The target is a cupin type-2 domain-containing protein from Alphaproteobacteria: MKVWKNGDTAGITPPNHFGGLTVLDVVPFSGSNFSVQVSKAPKGGGGELHHHDDWSQVFYMISGEMTFDTGKERFKLSAGQAVLFEPHDPHYTINEADEESTYLVITVKQ

The starting binder is an antibody Fv: VH: QVQLQESGPGLVKPSQTLSLTCSFSGFSLSDSLIRVGWIRQPSGKGLEWLAYIIFADIALYNPSLKSRLTISKDTSKNQVSLKITSVTAADTAVYFCARMESFTFDYWGQGTLVTVSS VL: DIQMTQSTSSLSASVGDRVTITCRASQRIDGYLAWYQQKPGKAVKLLIYYADNLQSGVPSRFSGSGSGTDYTLTISSLQQEDFATYFCQQLLENPKTFGQGTKLEIK

A model of the two together, with the target as the first chain:
């Protein structure tokens, strides 16, 4: 059993992310097949085109909203809503709202 | 009505910097889902993507050329510019600017020929 | 990087013929593919997006198909104005990559 308490870490902006978006590693892979990250995106914060060959990702909204563009469709998620991206499901994300959004990104290796 | 038009120097000497401008109308880069990019085509050859830029001044570059490329925008003028440093004959091509939406380049300019020659 | 291969560089056909042009990706792109038309002296034109969706204003004789790594563009009844070079592009990731092109010549 391991416990993480993330009281003092501000997160970082990963490559190809913009607008002040930050990502904090909460549960790293560390010999497991999943991770949990917390992302915070102010207005205009987002991530450019992403996909993974071997990974699935769940985005779960804690607060605020995020816009997702999969190329084939666009939609918004708000608190309590989620999306699953399978391998080879590309997506682009942005917060178009005034309020900062907070959401989980859960990544599972296949 | 979406339109894009390239302008460039026509002729550039080796080792100089090539500067290109894309002027566009019918859309705005303030739209967070729109990109403007540059693609080139050497005579009789295929298309090579160079770069694109988004509303937040984030630039994405073709990794093979990244060290020589700079893309920038002027949102108030509806313009996007590309610079290529240290040009050689291999940079001779028709240069296109294009709008990208939902991963596709849906509108293109007619292209501008740039020749690198002594 | 995903490499796009159009194995046929040039193709000759007559007006009225059914023509197919093929494109293969170096890895699965699962329908994330577009087709473009380039005519001499003209801007490049988007024809097909997401493998099989016809762009607005493109004649219905154009269609796309395929899945996984293998894709085709079909012109059901070739017209004189279809003389052009045709390119595929993968839409899945950066860097953006194109096929080498297939030049369609009208007899």

The site combines strand residues, including Asp69, Arg74, Tyr92 and Ile94, with loops carrying Phe18, Glu48, Leu49, Thr70 to Lys72, His88 and Pro90. Binder residues are marked VH or VL and numbered sequentially along each chain, and unmarked residues belong to the target. All structures and binding outcomes here come from computation, not measurement.

Step 1 is VH R35I, in CDR-H1, where the arginine forms a salt bridge with Glu48 and rests against Tyr92. The R35I variant shows far poorer predicted binding than the start, which remains the running best. No reliable bound structure emerges, but the likely cost is the salt bridge, since isoleucine has neither the charge nor the reach to pair with Glu48.

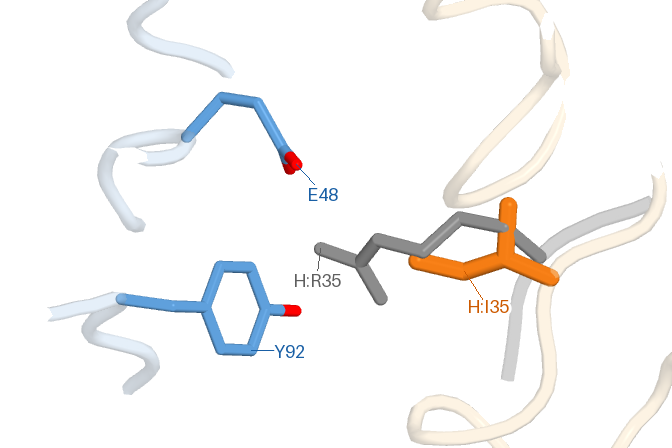
VH R35I laid onto the earlier pose, with the old side chain gray, the new one orange, and target Glu48 and Tyr92 blue. Throughout, dashed lines are the polar contacts of just the one model drawn; the text goes by what most predictions agree on, which may be fewer bonds.

Step 2, VH F55Q, replaces a CDR-H2 ring that lies against Phe18 and Ile94. The model suggests that F55Q hinders recognition of the target, so the phenylalanine stays. The variant cannot be placed with confidence. Presumably a polar amide is a poor partner for two hydrophobic side chains.

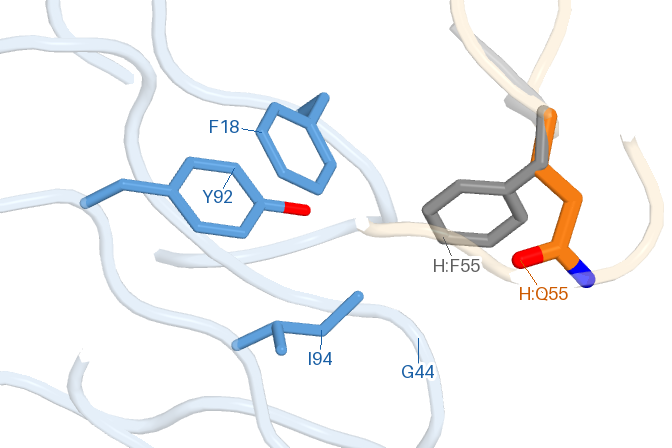
VH F55Q laid onto the earlier pose, with target Phe18, Gly44, Tyr92 and Ile94.

Step 3 is VL N94M, at a CDR-L3 asparagine that only grazes Leu49. Bearing this replacement, the binder is predicted to bind much less strongly, and it is set aside. Its placement is uncertain, and so faint an original contact does not explain the drop. The asparagine may help shape its own loop.

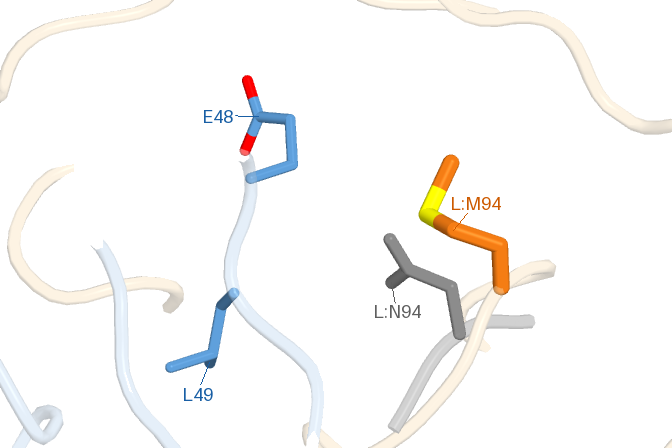
VL N94M, with target Glu48 and Leu49.

Step 4 tries VH I58V, in CDR-H2, where the isoleucine leans on Phe18. Binding rises, according to the model, and this variant becomes the running best. Valine still meets Phe18, so the contacts offer no clear reason. Perhaps a branched side chain one carbon smaller fits more easily.

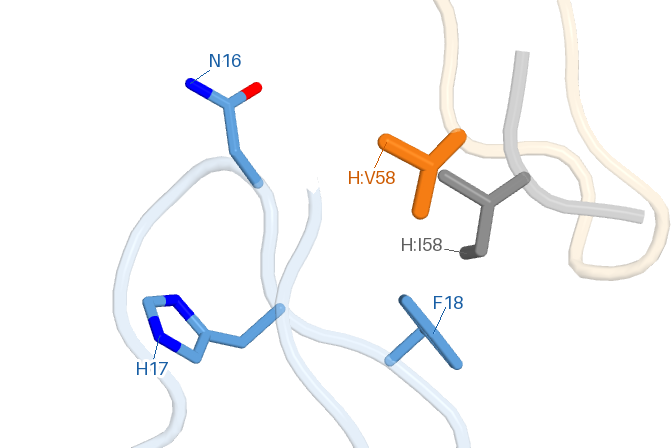
VH I58V, with target Asn16, His17 and Phe18.

Step 5, made with VH Val58 in place, is VH R35E, again at the arginine that pairs with Glu48 and touches Tyr92. Predicted affinity is sharply down, and the running best stands. There is no dependable structure to inspect, but an acid facing Glu48 would probably turn attraction into repulsion.

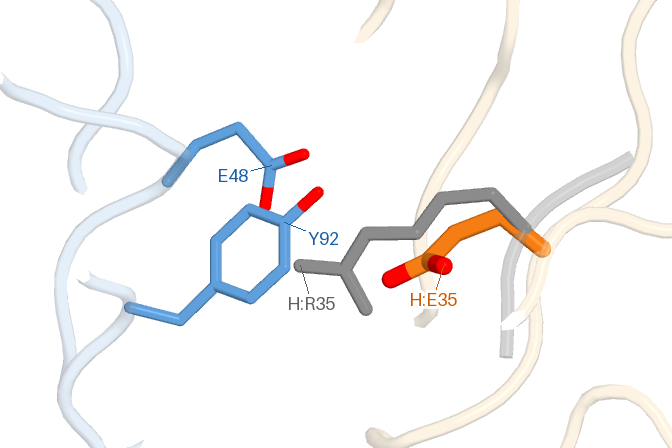
VH R35E laid onto the earlier pose, with target Glu48 and Tyr92.

Step 6 is VH I54N, at another CDR-H2 isoleucine in contact with Phe18. In the model, I54N makes the binder stickier toward the target, and it joins I58V in the running best. The asparagine trades the Phe18 contact for a hydrogen bond to Glu48, and VH Val58 now reaches Glu48 too. An amide donor plausibly helps satisfy the carboxylate as binding shields it from water.

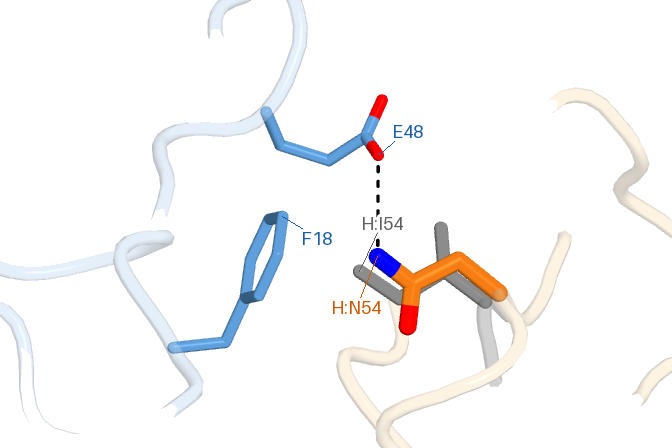
VH I54N, with target Phe18 and Glu48.

Step 7 is VH S32T, in CDR-H1. In the running best, this serine just brushes Ile94 and Glu96. The S32T variant shows essentially unchanged predicted binding and is not carried forward. Threonine, with its extra methyl group, settles against Ile94, and VH Leu60 picks up Asn16, but these small additions seem to be worth little.

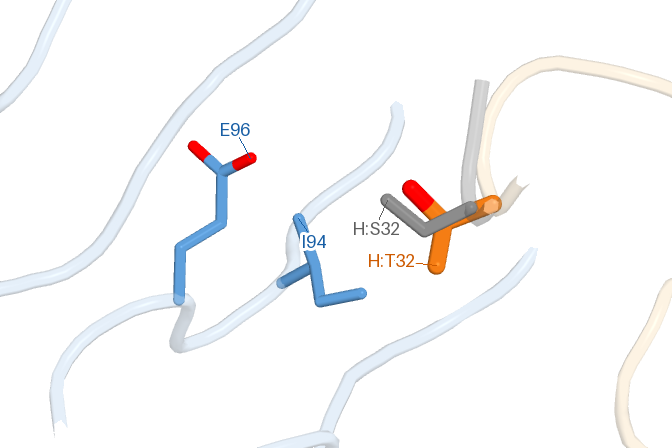
VH S32T, with target Ile94 and Glu96.

Step 8, VL Y50D, changes a CDR-L2 tyrosine that hydrogen-bonds to the Gly71 backbone and lies along Gly71 and Lys72. The model suggests that Y50D impairs recognition, so the tyrosine is kept. Aspartate hardly reaches either residue, and contacts shift elsewhere: Tyr92 gains VH Ser32 and VH Leu33 as partners while losing VH Arg35 and VH Phe103. Any attraction to Lys72 apparently fails to make up for the missing ring.

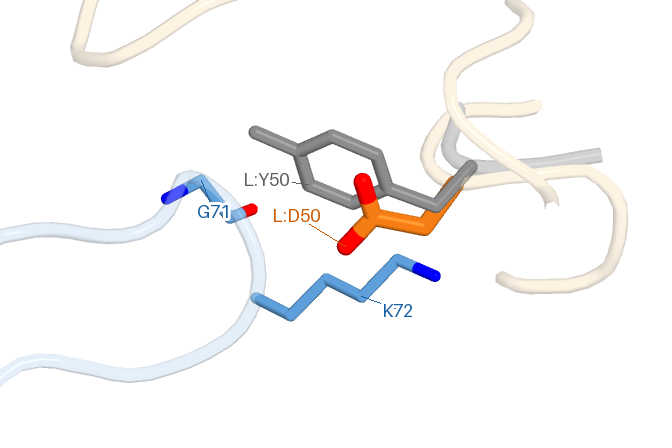
VL Y50D, with target Gly71 and Lys72.

Step 9 is VH S32N, back at the serine on the edge of Ile94 and Glu96. With this replacement, the binder is expected to bind about as strongly as before, leaving the running best as it is. Asparagine hydrogen-bonds to Arg74, makes a backbone hydrogen bond with Tyr92 and touches Ile94, while VL gains bonds to His51 and His88. New polar contacts may only repay the cost of taking those groups out of water.

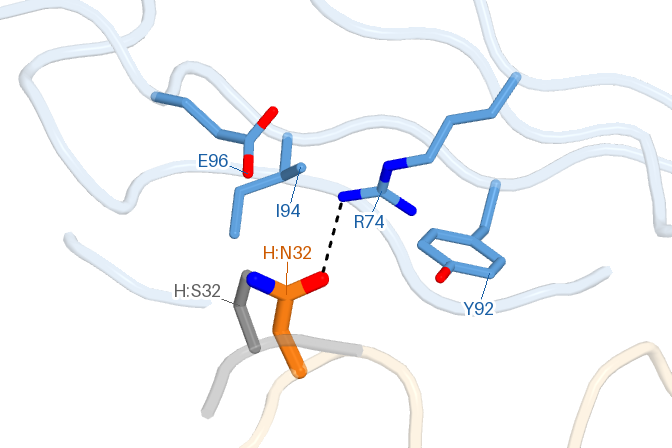
VH S32N, with target Arg74, Tyr92, Ile94 and Glu96.

Step 10 tries VH R35W at the arginine that bridges to Glu48 beside Tyr92. Computed binding drops steeply, and arginine is retained. Once again no trustworthy complex results. Aliphatic, acidic and aromatic replacements all fare badly, which suggests that the positive charge matters and bulk cannot stand in for it.

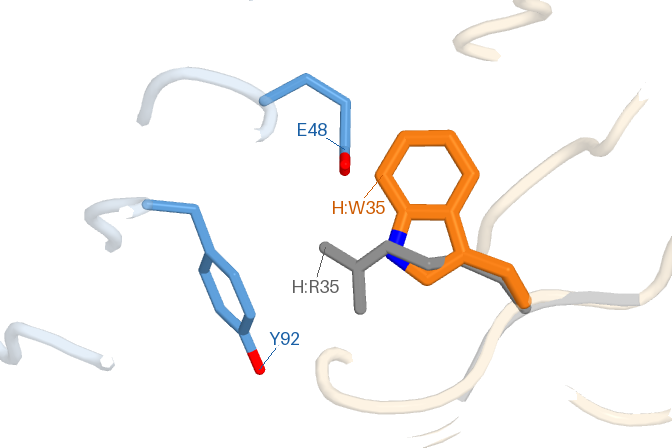
VH R35W laid onto the earlier pose, with target Glu48 and Tyr92.

Step 11 is VL K96Q, at a CDR-L3 lysine in marginal contact with Leu49. Predicted affinity goes down, so the replacement is dropped. Glutamine makes no consistent target contact, and VH Phe103 loses Tyr92, although VH Ser32 gains a backbone bond to it. The lysine may act indirectly, by supporting neighbouring loops or through longer-range attraction to Glu48.

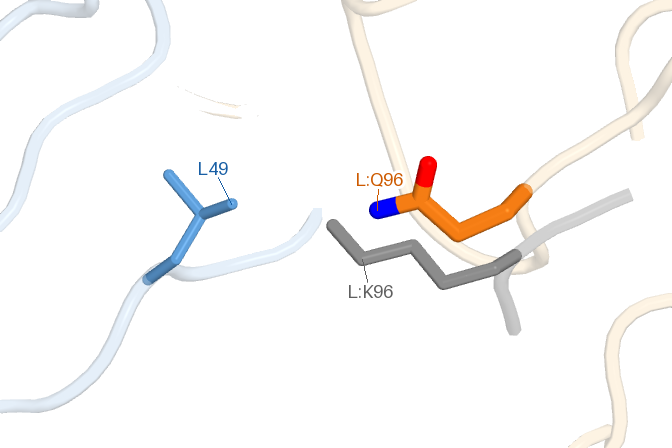
VL K96Q, with target Leu49.

Step 12, VH Y52M, replaces a CDR-H2 tyrosine that hydrogen-bonds to Glu48. As modelled, Y52M leaves the binder about as sticky as before, and the running best keeps its tyrosine. Methionine finds no lasting partner and VH Phe103 lets go of Tyr92, but CDR-H1 gains contacts with Tyr92 and Ile94. Those gains may compensate, or VH Arg35 and VH Asn54 may already serve Glu48 well enough.

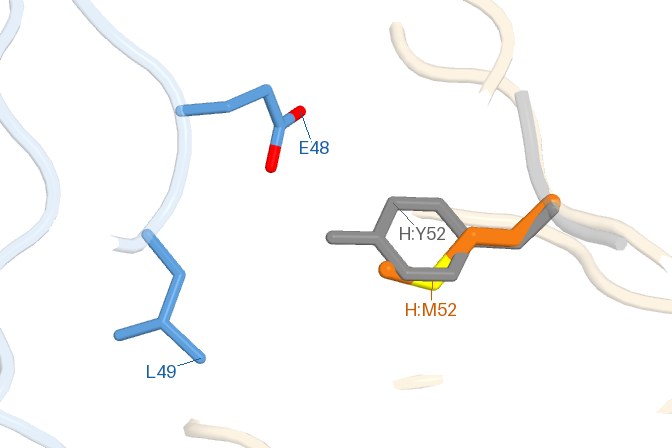
VH Y52M, with target Glu48 and Leu49.

Step 13 is VL Y50R, at the tyrosine that covers Gly71 and Lys72 and bonds to the Gly71 backbone. The Y50R variant shows poorer predicted binding and is not kept. Arginine reproduces those contacts, while elsewhere VH Tyr52 loses its bond to Glu48 and VL Glu93 gains one to His51. Since both charged replacements do worse, a flat, neutral ring probably suits this loop better.

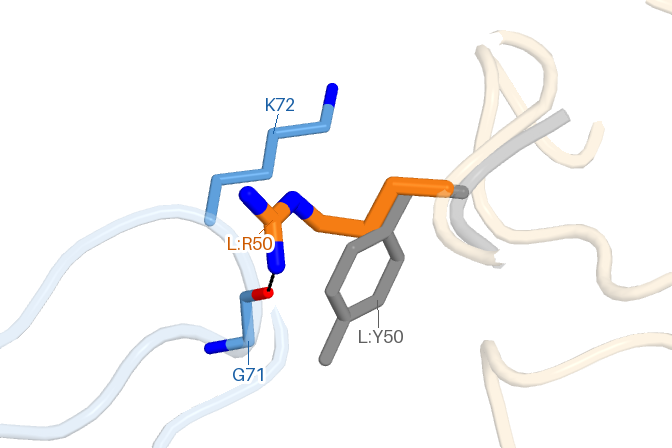
VL Y50R, with target Gly71 and Lys72.

Step 14 is VL L92W, in CDR-L3, where the leucine sits against His88 and Pro90. The model suggests that L92W weakens recognition, so leucine remains. Tryptophan touches the same residues, leaving the cause unclear. Its larger ring may be awkward to accommodate while reaching no new partner.

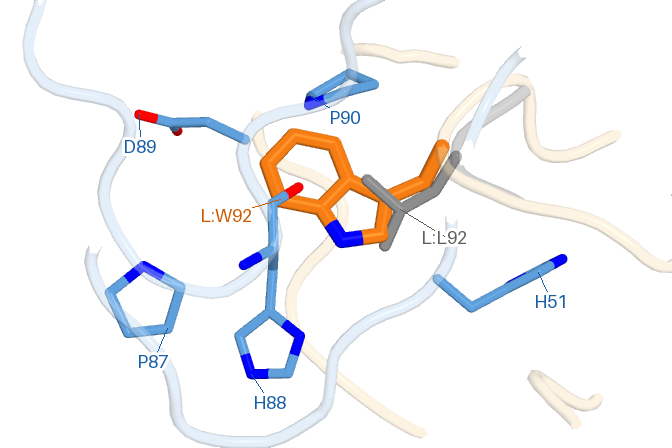
VL L92W, with target His51 and Pro87 through Pro90.

Step 15, VH L60K, changes a CDR-H2 leucine that rests on Glu48. Carrying L60K, the binder is predicted to bind far less strongly, and the running best is unchanged. The lysine forms no salt bridge with Glu48, and instead leaves it to hydrogen-bond with Asn16. VH Phe103 also loses Tyr92. This position seems to need a nonpolar surface against the glutamate, so a nearby acid is not reason enough to add a base.

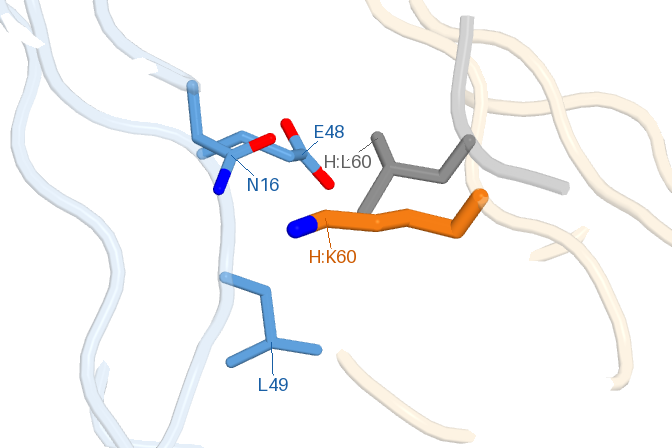
VH L60K, with target Asn16, Glu48 and Leu49.

Step 16 tries VH N54G at the asparagine that hydrogen-bonds to Glu48. Binding falls a long way, according to the model, and asparagine stays. Glycine has no stable contact, VH Phe55 and VH Ala56 come off Phe18, and VH Val58 comes off Glu48. Beyond removing a hydrogen bond, glycine probably loosens CDR-H2 enough to disturb its neighbours.

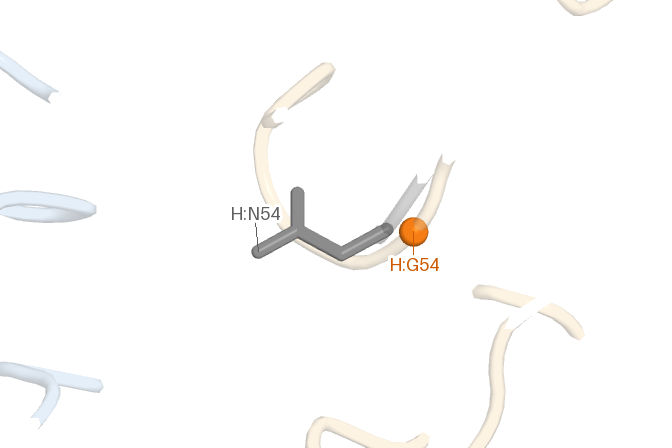
VH N54G, with the old binder laid onto the new pose and no target residue near enough to draw.

Step 17 is VH L33F, at a CDR-H1 leucine that touches Arg74. Predicted affinity is up, making this variant the running best. The phenylalanine spans Arg74, Tyr92, Ile94 and Glu96. VH Glu101 gains a salt bridge with Arg74, VH Ser32 a backbone bond to Tyr92, and VH Phe103 a contact with Asp69. VH Arg35 and VH Phe103 both give up Tyr92, so the broad ring appears to take over that contact while covering more of the strand surface.

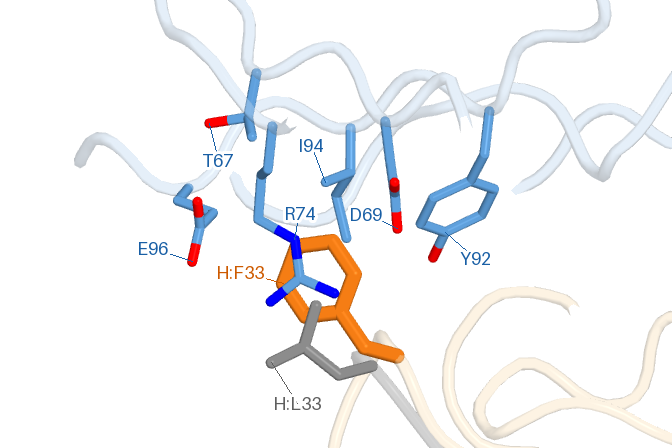
VH L33F, with target Thr67, Asp69, Arg74, Tyr92, Ile94 and Glu96.

The best design overall carries VH L33F, I54N and I58V. It has a confidently modelled interface and is predicted to bind far better than the start: VH: QVQLQESGPGLVKPSQTLSLTCSFSGFSLSDSFIRVGWIRQPSGKGLEWLAYINFADVALYNPSLKSRLTISKDTSKNQVSLKITSVTAADTAVYFCARMESFTFDYWGQGTLVTVSS VL: DIQMTQSTSSLSASVGDRVTITCRASQRIDGYLAWYQQKPGKAVKLLIYYADNLQSGVPSRFSGSGSGTDYTLTISSLQQEDFATYFCQQLLENPKTFGQGTKLEIK

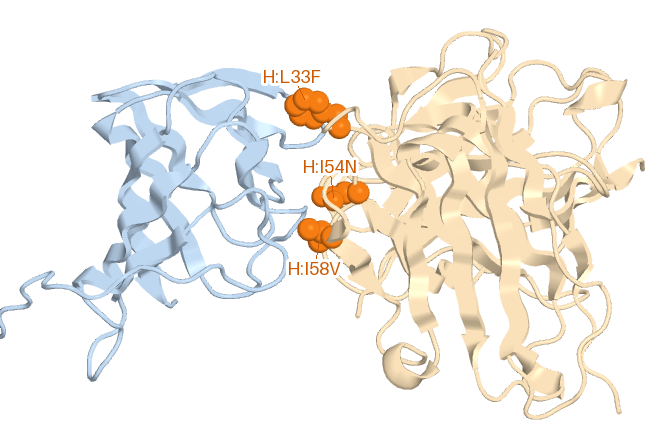
The final complex, with the target pale blue, the binder pale orange and side chains that differ from the start as orange spheres.

The predictions favor a binder that surrounds Glu48 with the right mix of partners: arginine at VH 35 for the salt bridge, asparagine at VH 54 as a hydrogen-bond donor, and leucine at VH 60 for nonpolar contact. The further bond from VH Tyr52 appears dispensable. They also favor phenylalanine at VH 33 across Arg74, Tyr92 and Ile94, phenylalanine at VH 55 against Phe18 and Ile94, and a compact valine at VH 58. VH 32 accepts serine, threonine or asparagine about equally.

In VL, the predicted preferences are tyrosine at 50 along Gly71 and Lys72, leucine at 92 against His88 and Pro90, and asparagine at 94 and lysine at 96 despite their scant contact. VH Glu101 to Phe103 and VL Tyr32 also form part of the interface, though no step tests them. The changes to avoid, on these predictions, are removing the VH 35 charge, putting glycine at VH 54 or a polar side chain at VH 55, adding charge at VH 60 or VL 50, and enlarging VL 92 to tryptophan.